# Mutations in a nanobody modelled against Galdieria Mediator subunit 31

The target was Mediator of RNA polymerase II transcription subunit 31, from Galdieria.

Target sequence: MEHSPITEKERFELELELLESFANPMYIHYLAQSGLLDDPAFQRYLHYLQYWQRKPYVYYVEFPHALAFLKLLQVESFRQAMKRQEFALMVYQQQVCSEITCNGK

Starting nanobody, numbered sequentially like the target: QVQLVESGGGLVQAGGSLRLSCAASGITVSTNIMAWYRQDPGKQRALVARIYFSGSTKYDDSVKGRFTISRDNAKNTVHLQMNSLKPEDTAVYYCNALLLIEALSYWGQGTQVTVSS

This is the structural model for those sequences.
């Protein structure tokens, strides 16, 4: 099977896309149910993605909730809780409520 | 071991349709970035369509509205529905998996698509 290294530009663009997907709690729920959040290699990768919290990478992040959820994803109890649909829906509803009532308005 | 096996290529008249399939093993299509590229002889492979973790998609301008990338998570396959085919779509089409964790991009063997006028 043919393979090649990814470029620095591809890495930047695609890691940003992955990070932004974490702003959706229902996608995190999907990852939890698939077992990916239990994979130690993926957990180390989530830790690596924390570089988006720092300057200048943080300036590219369109959805601030992505960074908040990335931080929560470092916590085992959060990863385990997101396997439950009721918990994920609660997190989703809190996010929607925050955007409507608490977005500085 | 990552393997990507393309199928569904062939000869079709202009205006026709083809559906390409990519059977993946050694990776999960729903947790990796999957794409279709195409290549003319002597040129570099060019992105045709990409599907991201979230299910969002990106298309080359020349195929927007005509081609659709999709995945079937249960069968671990990725598809490219190609409608309104033109002779300029003639190329070898490659399935691609980009594994960010490994920092590697994997390629299938390619399937020939030929569009006759």
């Amino acid at each position: 099977m043919e393979h090649s290294p990814i470029t620095e530009k591809e890495r930047f663009e695609l890691e940003l896309e992955l990070l932004e997907s974490f702003a959706n709690p229902m996608y995190i729920h999907y990852l939890a149910q698939s077992g990916l959040l239990d994979d130690p290699a993926f957990q180390r990768y989530l830790h690596y993605l924390q570089y988006w919290q720092r300057k200048p990478y943080v300036y590219y992040v369109e959805f601030p909730h992505a960074l908040a959820f990335l931080k929560l994803l470092q916590v085992e109890s959060f990863r385990q809780a997101m396997k439950r649909q009721e918990f994920a829906l609660m997190v989703y509803q809190q996010q929607v409520c925050s955007e409507i009532t608490c977005n500085g308005k | 071991q990552v393997q990507l096996v393309e199928s569904g290529g062939g000869l079709v008249q202009a205006g026709g349709s083809l559906r390409l399939s990519c059977a993946a093993s050694g990776i999960t299509v729903s947790t990796n970035i999957m794409a279709w590229y195409r290549q003319d002889p002597g040129k570099q492979r060019a992105l045709v369509a990409r599907i991201y973790f979230s299910g969002s998609t990106k298309y080359d301008d020349s195929v927007k509205g005509r081609f659709t990338i999709s995945r079937d998570n249960a069968k671990n396959t990725v598809h490219l529905q190609m409608n309104s085919l033109k002779p300029e779509d003639t190329a070898v089409y490659y399935c691609n998996a980009l594994l960010l964790i490994e920092a590697l991009s994997y390629w299938g063997q390619g399937t020939q698509v030929t569009v006759s006028s």

All structures and effects on binding reported here were predicted by computation, not measured in a laboratory.

## Tyrosine in place of Thr31, phenylalanine in place of Leu100, asparagine in place of Ala103

Predicted binding moved downward relative to the parent, the best design so far. In that parent, Thr31 (CDR1) had touched target Leu36, while in CDR3 Leu100 had packed against target Leu14 and Glu15, and Ala103 had formed a backbone hydrogen bond with target Ile6. The mutant could not be placed reliably, perhaps because of its added bulk, and was discarded.

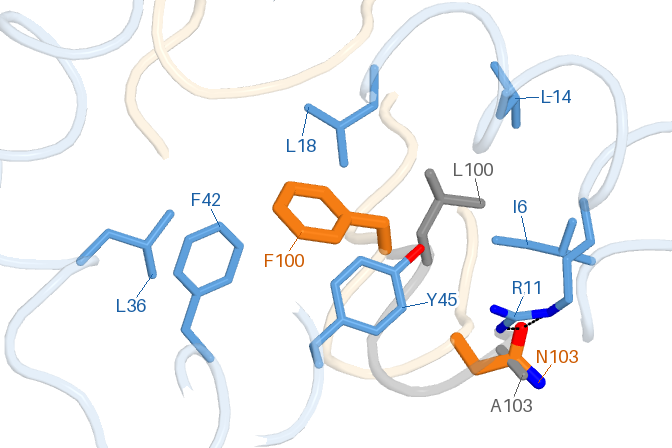
Phe100 and Asn103 near target Ile6, Arg11 and Leu14, with old side chains gray, new ones orange and target residues blue. In every panel, a dashed line is a polar contact in that particular model; the text follows the consensus of the predictions, so the two can differ.

## Methionine in place of Tyr52, asparagine in place of Phe53 and Ala103

This mutant was classed as strongly affinity-enhancing by the model and became the parent. In CDR2, Met52 preserved the packing on target Leu14 and Glu17, whereas Asn53 only grazed target Leu18 and Tyr27, where phenylalanine had rested. Asn103 exchanged the Ile6 contact for a hydrogen bond to target Arg11, which the Leu100 backbone now also engaged. Polar pairing with arginine may have helped, but no mutation was isolated.

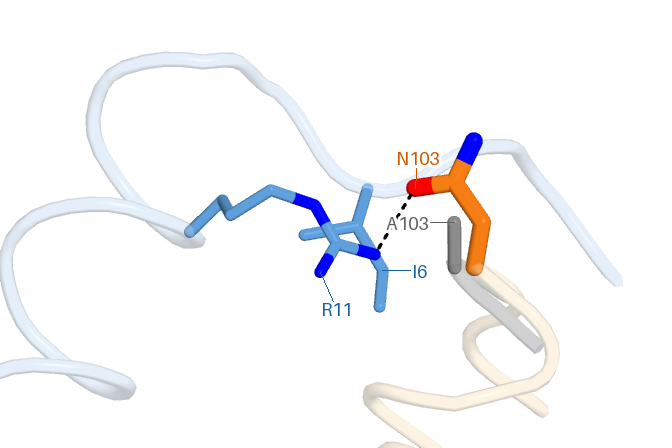
Asparagine in place of Ala103, with target Ile6 and Arg11.

## Threonine in place of Ser54, tyrosine in place of Leu104, phenylalanine in place of Tyr106

For predicted binding, these mutations were very harmful, and the parent stood. Thr54 (CDR2) still lay against target Tyr27 and Phe106 (CDR3) against target His3, which Tyr104 (CDR3) also packed on where leucine had only brushed it. These contacts did not explain the loss.

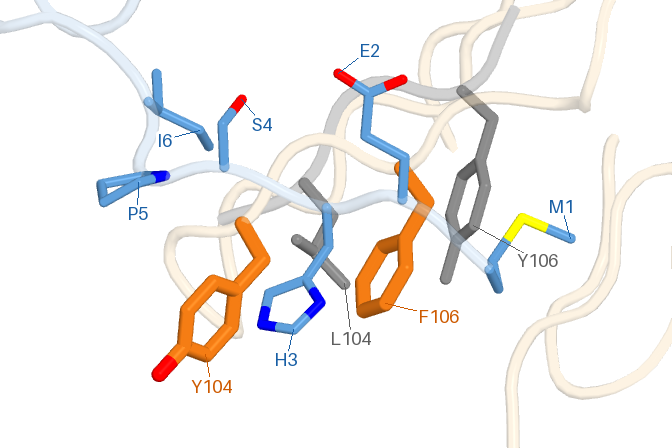
Tyr104 and Phe106 beside target Met1 to Ile6.

## Histidine in place of Arg50, proline in place of Leu100, threonine in place of Ser105

Modelled binding came out much weaker than the parent's, and the mutant was dropped. Arg50 (CDR2) had formed a salt bridge with target Glu17, and Ser105 (CDR3) had paired its backbone with that of target Ser4. No dependable complex emerged. Histidine's weaker charge or proline's constraint on the loop could have contributed.

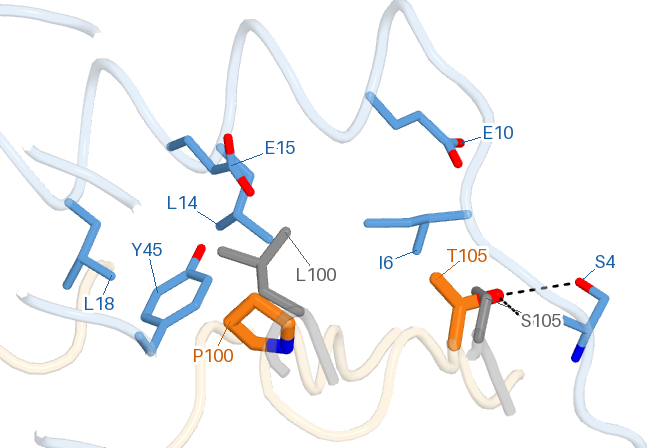
Pro100 and Thr105 near target Ser4, Leu14 and Glu15.

## Serine in place of Asn53, phenylalanine in place of Ser54, arginine in place of Leu104

In silico, this combination left affinity essentially unaltered, so the parent was kept. Ser53 hydrogen-bonded to target Tyr27, Phe54 extended its packing beyond that residue to target Glu17, Leu18 and Ser21, and Arg104 remained peripheral. Broader contact brought no net benefit.

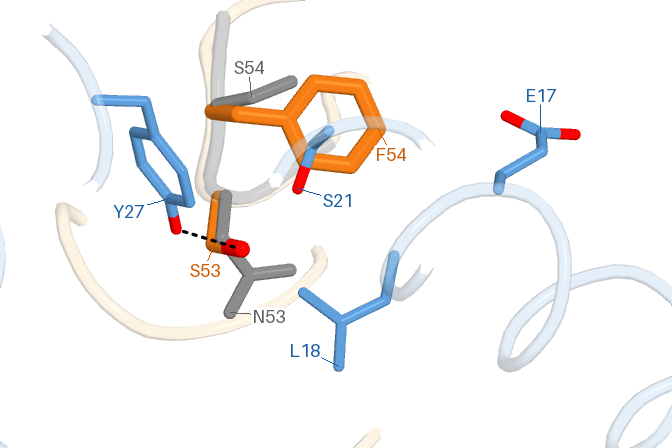
Ser53 and Phe54 with target Glu17, Leu18, Ser21 and Tyr27.

## Arginine in place of Met52, serine in place of Leu104, histidine in place of Ser105

This sequence was predicted to bind far more loosely and was set aside. With its placement uncertain, neither position 52's packing on target Leu14 and Glu17 nor position 105's pairing with target Ser4 could be confirmed. The cause remained unresolved.

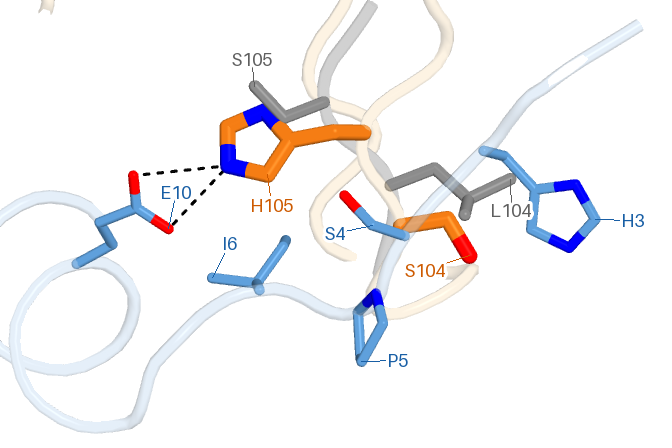
Ser104 and His105 near target His3, Ser4 and Ile6.

## Asparagine in place of Ile33

According to the model, binding moved upward, and this CDR1 mutation was carried forward. Like isoleucine, asparagine touched target Leu14. Elsewhere, Ser54 gained a hydrogen bond to target Glu17, framework Trp107 gained one to target Ser4, and Leu98 (CDR3) reached target Glu10. The less bulky, polar side chain may have let the nanobody settle more closely.

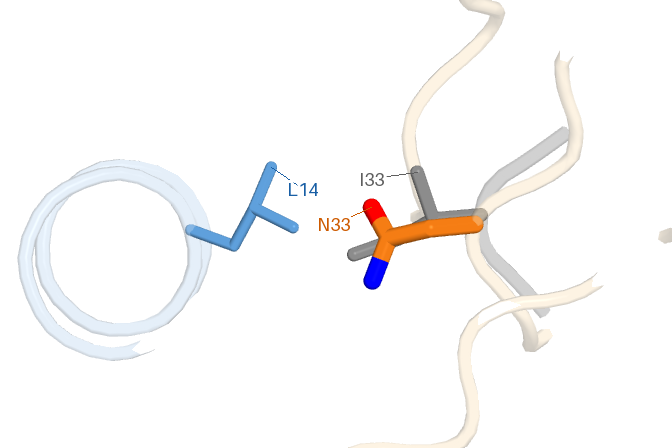
Asparagine in place of Ile33, beside target Leu14.

## Tyrosine in place of Thr31, asparagine in place of Ser54, glutamate in place of Ser105

The prediction classed this mutant as strongly affinity-reducing, and it was not retained. The parent's smaller residues had met target Leu36, Glu17 and Ser4, respectively. Enlarging them together may have crowded the interface, although no trustworthy arrangement was available to check this.

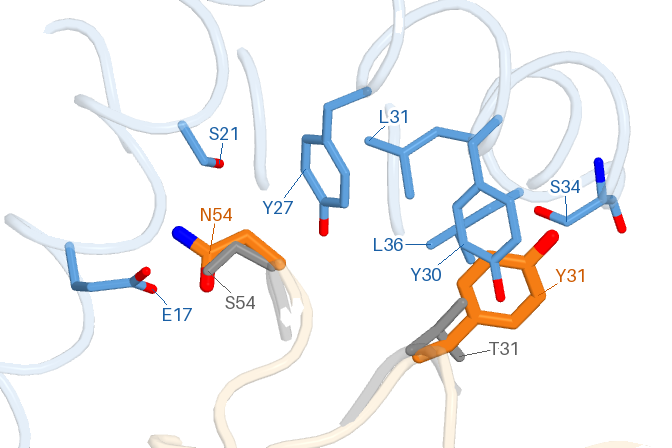
Tyr31 and Asn54, overlaid on the parent's pose, near target Glu17, Tyr27 and Leu36.

## Glutamate in place of Arg50, phenylalanine in place of Leu100, glutamine in place of Ile101

These mutations were highly detrimental to computed binding and were abandoned. Arg50 had packed on target Leu14, and Ile101 (CDR3) on target Phe42 and Tyr45. The mutant had no credible pose. Negative charge near target Glu17 and a polar amide against aromatic rings were both plausible liabilities.

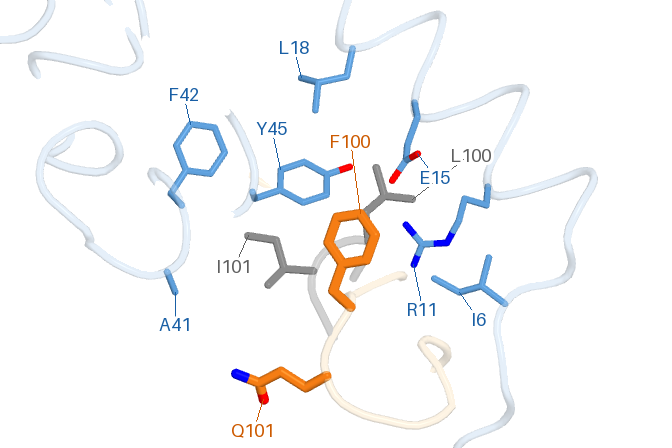
Phe100 and Gln101, overlaid on the parent's pose, near target Glu15, Phe42 and Tyr45.

## Phenylalanine in place of Leu100

With this mutation alone, predicted binding came out far weaker, so leucine stayed. It had packed among target Leu14, Glu15 and Tyr45 while its backbone bonded to target Arg11. Phenylalanine gave no reliable complex, suggesting a site too snug for a rigid ring. This mutation might also account for the earlier losses that included it.

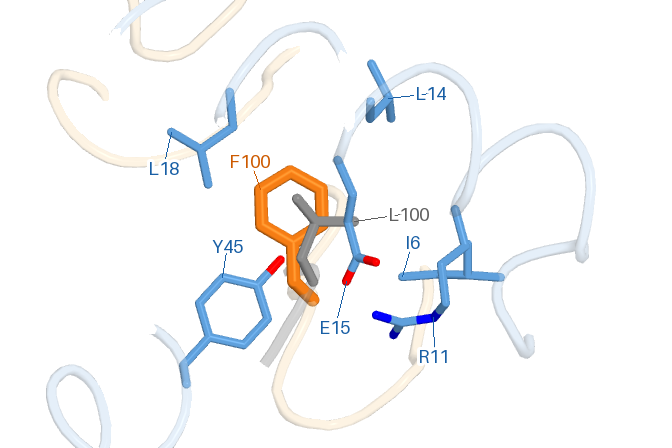
Phe100, overlaid on the parent's pose, among target Arg11, Leu14, Glu15 and Tyr45.

## Valine in place of Leu104

In silico, valine raised affinity, and the mutant became the parent. Leucine had only skimmed target His3 through Ile6, whereas valine packed on His3, although Ser54 lost its hydrogen bond to target Glu17. Since Tyr104 had also met His3, valine's compact, branched shape may have mattered more than the contact itself.

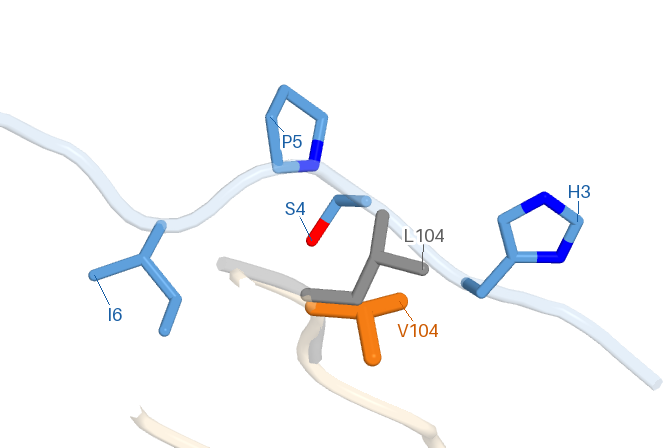
Valine in place of Leu104, beside target His3 to Ile6.

## Arginine in place of Met52, asparagine in place of Lys58, valine in place of Ile101

This sequence bound more tightly in the model, and all three mutations were kept. Val101 added target Ala41 to its contacts with Phe42 and Tyr45. Arg52 preserved the packing on target Leu14 and Glu17, while Asn58 (CDR2) gave up lysine's marginal contact with Glu17. Ser54 and Ser56 both gained hydrogen bonds to that glutamate. Credit could not be apportioned, but Arg52, earlier part of a weaker mutant, was evidently tolerated here.

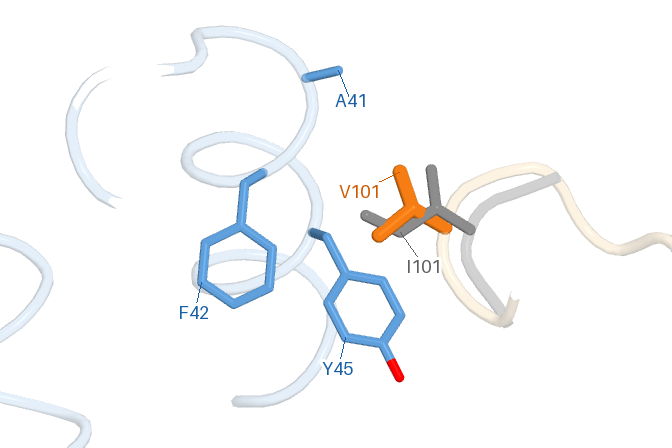
Valine in place of Ile101, with target Ala41, Phe42 and Tyr45.

## Leucine in place of Val101, alanine in place of Asn103 and Val104

Predicted binding moved sharply downward, leaving the parent unchanged. Ala103 could not reproduce the side-chain hydrogen bond to target Arg11, Ala104 offered less surface to target His3, and Leu101 changed the shape presented to target Phe42 and Tyr45. The complex was too uncertain to separate these explanations.

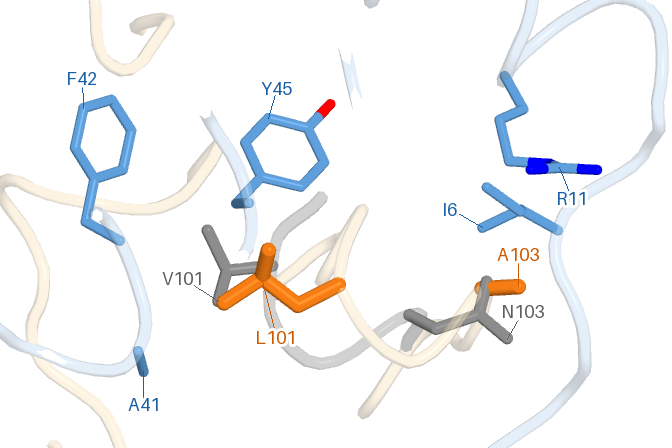
Leu101 and Ala103 near target Arg11, Phe42 and Tyr45.

## Isoleucine in place of Asn33

This reversion was classed as strongly affinity-reducing in the model, and asparagine was retained. Ile33 still touched target Leu14, but Arg52 lost its packing there, Ser54 its bond to target Glu17, and Trp107 its contact with target His3. A new salt bridge from Arg52 to Glu17 did not compensate. Position 33 again appeared to act through its neighbours.

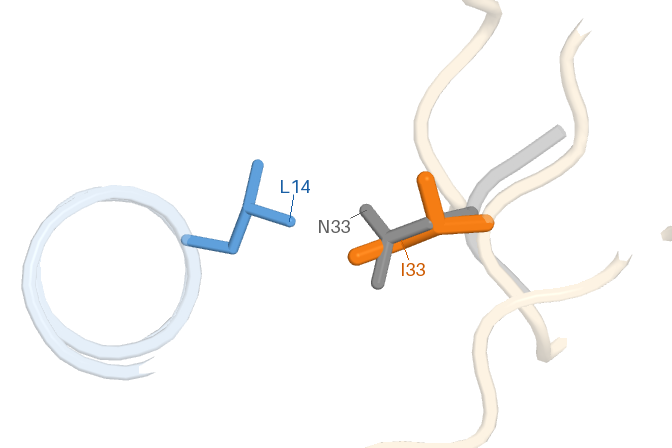
Isoleucine in place of Asn33, beside target Leu14.

## Isoleucine in place of Leu98, serine in place of Leu100, leucine in place of Ser105

For modelled binding, this set was severely damaging and was discarded. Leu98 had packed on target Ile6, Glu10 and Leu14, but the mutant could not be positioned with confidence. Serine probably left the Leu100 site underfilled, though the other mutations may have contributed.

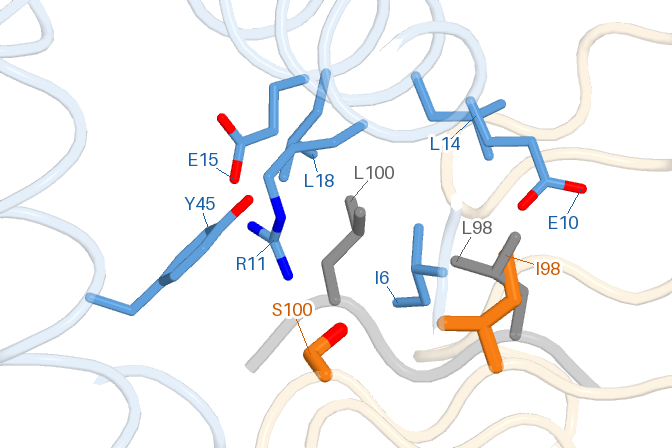
Ile98 and Ser100, overlaid on the parent's pose, near target Ile6, Glu10 and Leu14.

## Leucine in place of Ser56, asparagine in place of Leu100, arginine in place of Tyr106

Computed binding came out much weaker, and the parent stood. The mutations removed the hydroxyl bonded to target Glu17, the hydrophobic side chain against target Leu14, and the ring against target His3. Any of these could have explained the absence of a convincing complex.

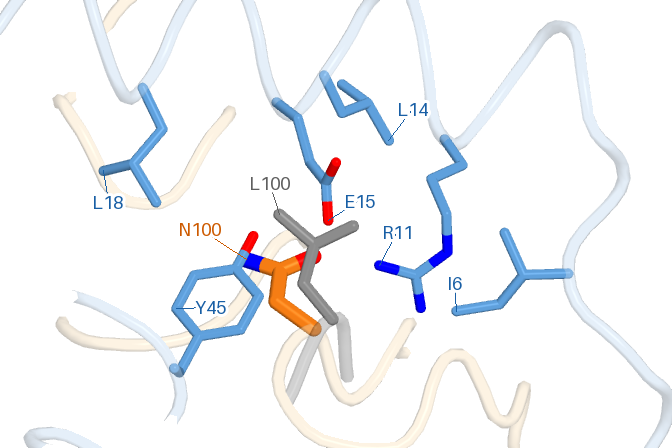
Asn100, overlaid on the parent's pose, near target Leu14, Glu15 and Tyr45.

## Proline in place of Leu98

In silico, proline lowered affinity, so leucine was kept. Pro98 still met target Ile6 and Leu14 but no longer Glu10, which instead formed a salt bridge with Arg50. Arg52 also lost its packing on Leu14. Proline's shorter reach or constrained backbone may have loosened this region.

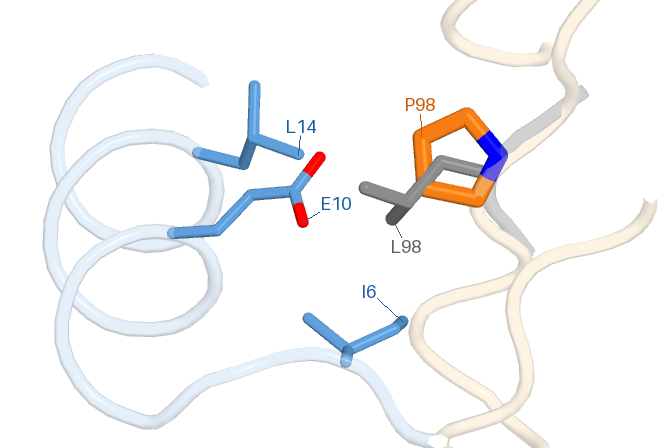
Proline in place of Leu98, with target Ile6, Glu10 and Leu14.

## The resulting design and the target's preferences

The best design carried Asn33, Arg52, Asn53, Asn58, Val101, Asn103 and Val104. It had a confidently modelled interface and was predicted to bind far better than the starting nanobody.

Final sequence: QVQLVESGGGLVQAGGSLRLSCAASGITVSTNNMAWYRQDPGKQRALVARIRNSGSTNYDDSVKGRFTISRDNAKNTVHLQMNSLKPEDTAVYYCNALLLVENVSYWGQGTQVTVSS

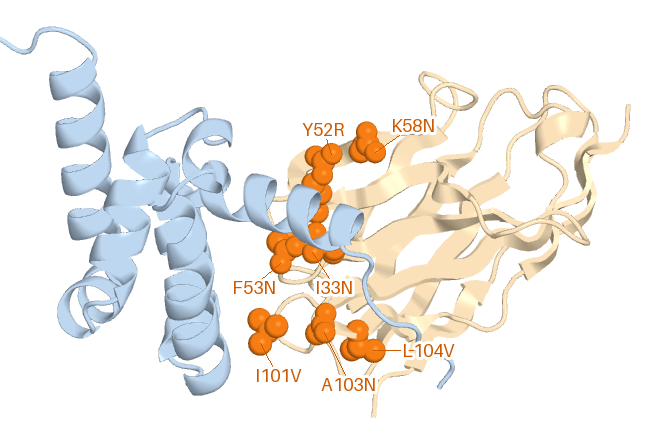
The final complex, with the target pale blue, the nanobody pale orange and mutated side chains as orange spheres.

The predictions favored aliphatic packing on the target's helices: leucines at nanobody positions 98 and 100 around target Leu14, and valine at 101 against target Ala41, Phe42 and Tyr45. Single mutations supported asparagine over isoleucine at 33 and valine over leucine at 104.

The favored design also paired Asn103 with target Arg11, and Ser54 and Ser56 with target Glu17, although these contributions were never isolated. Along the target's N-terminal loop, the Ser105 and Trp107 backbones bonded to Ser4 and Glu2, and framework Arg45 formed a salt bridge with Glu2.

The clearest things to avoid were phenylalanine at 100, isoleucine at 33 and proline at 98. Every mutant that replaced Leu100, Ser105 or Arg50 was predicted to bind worse, though the last two were only changed alongside other positions. Overall, the predictions favored closely fitting side chains, and extra contacts or salt bridges did not guarantee improvement.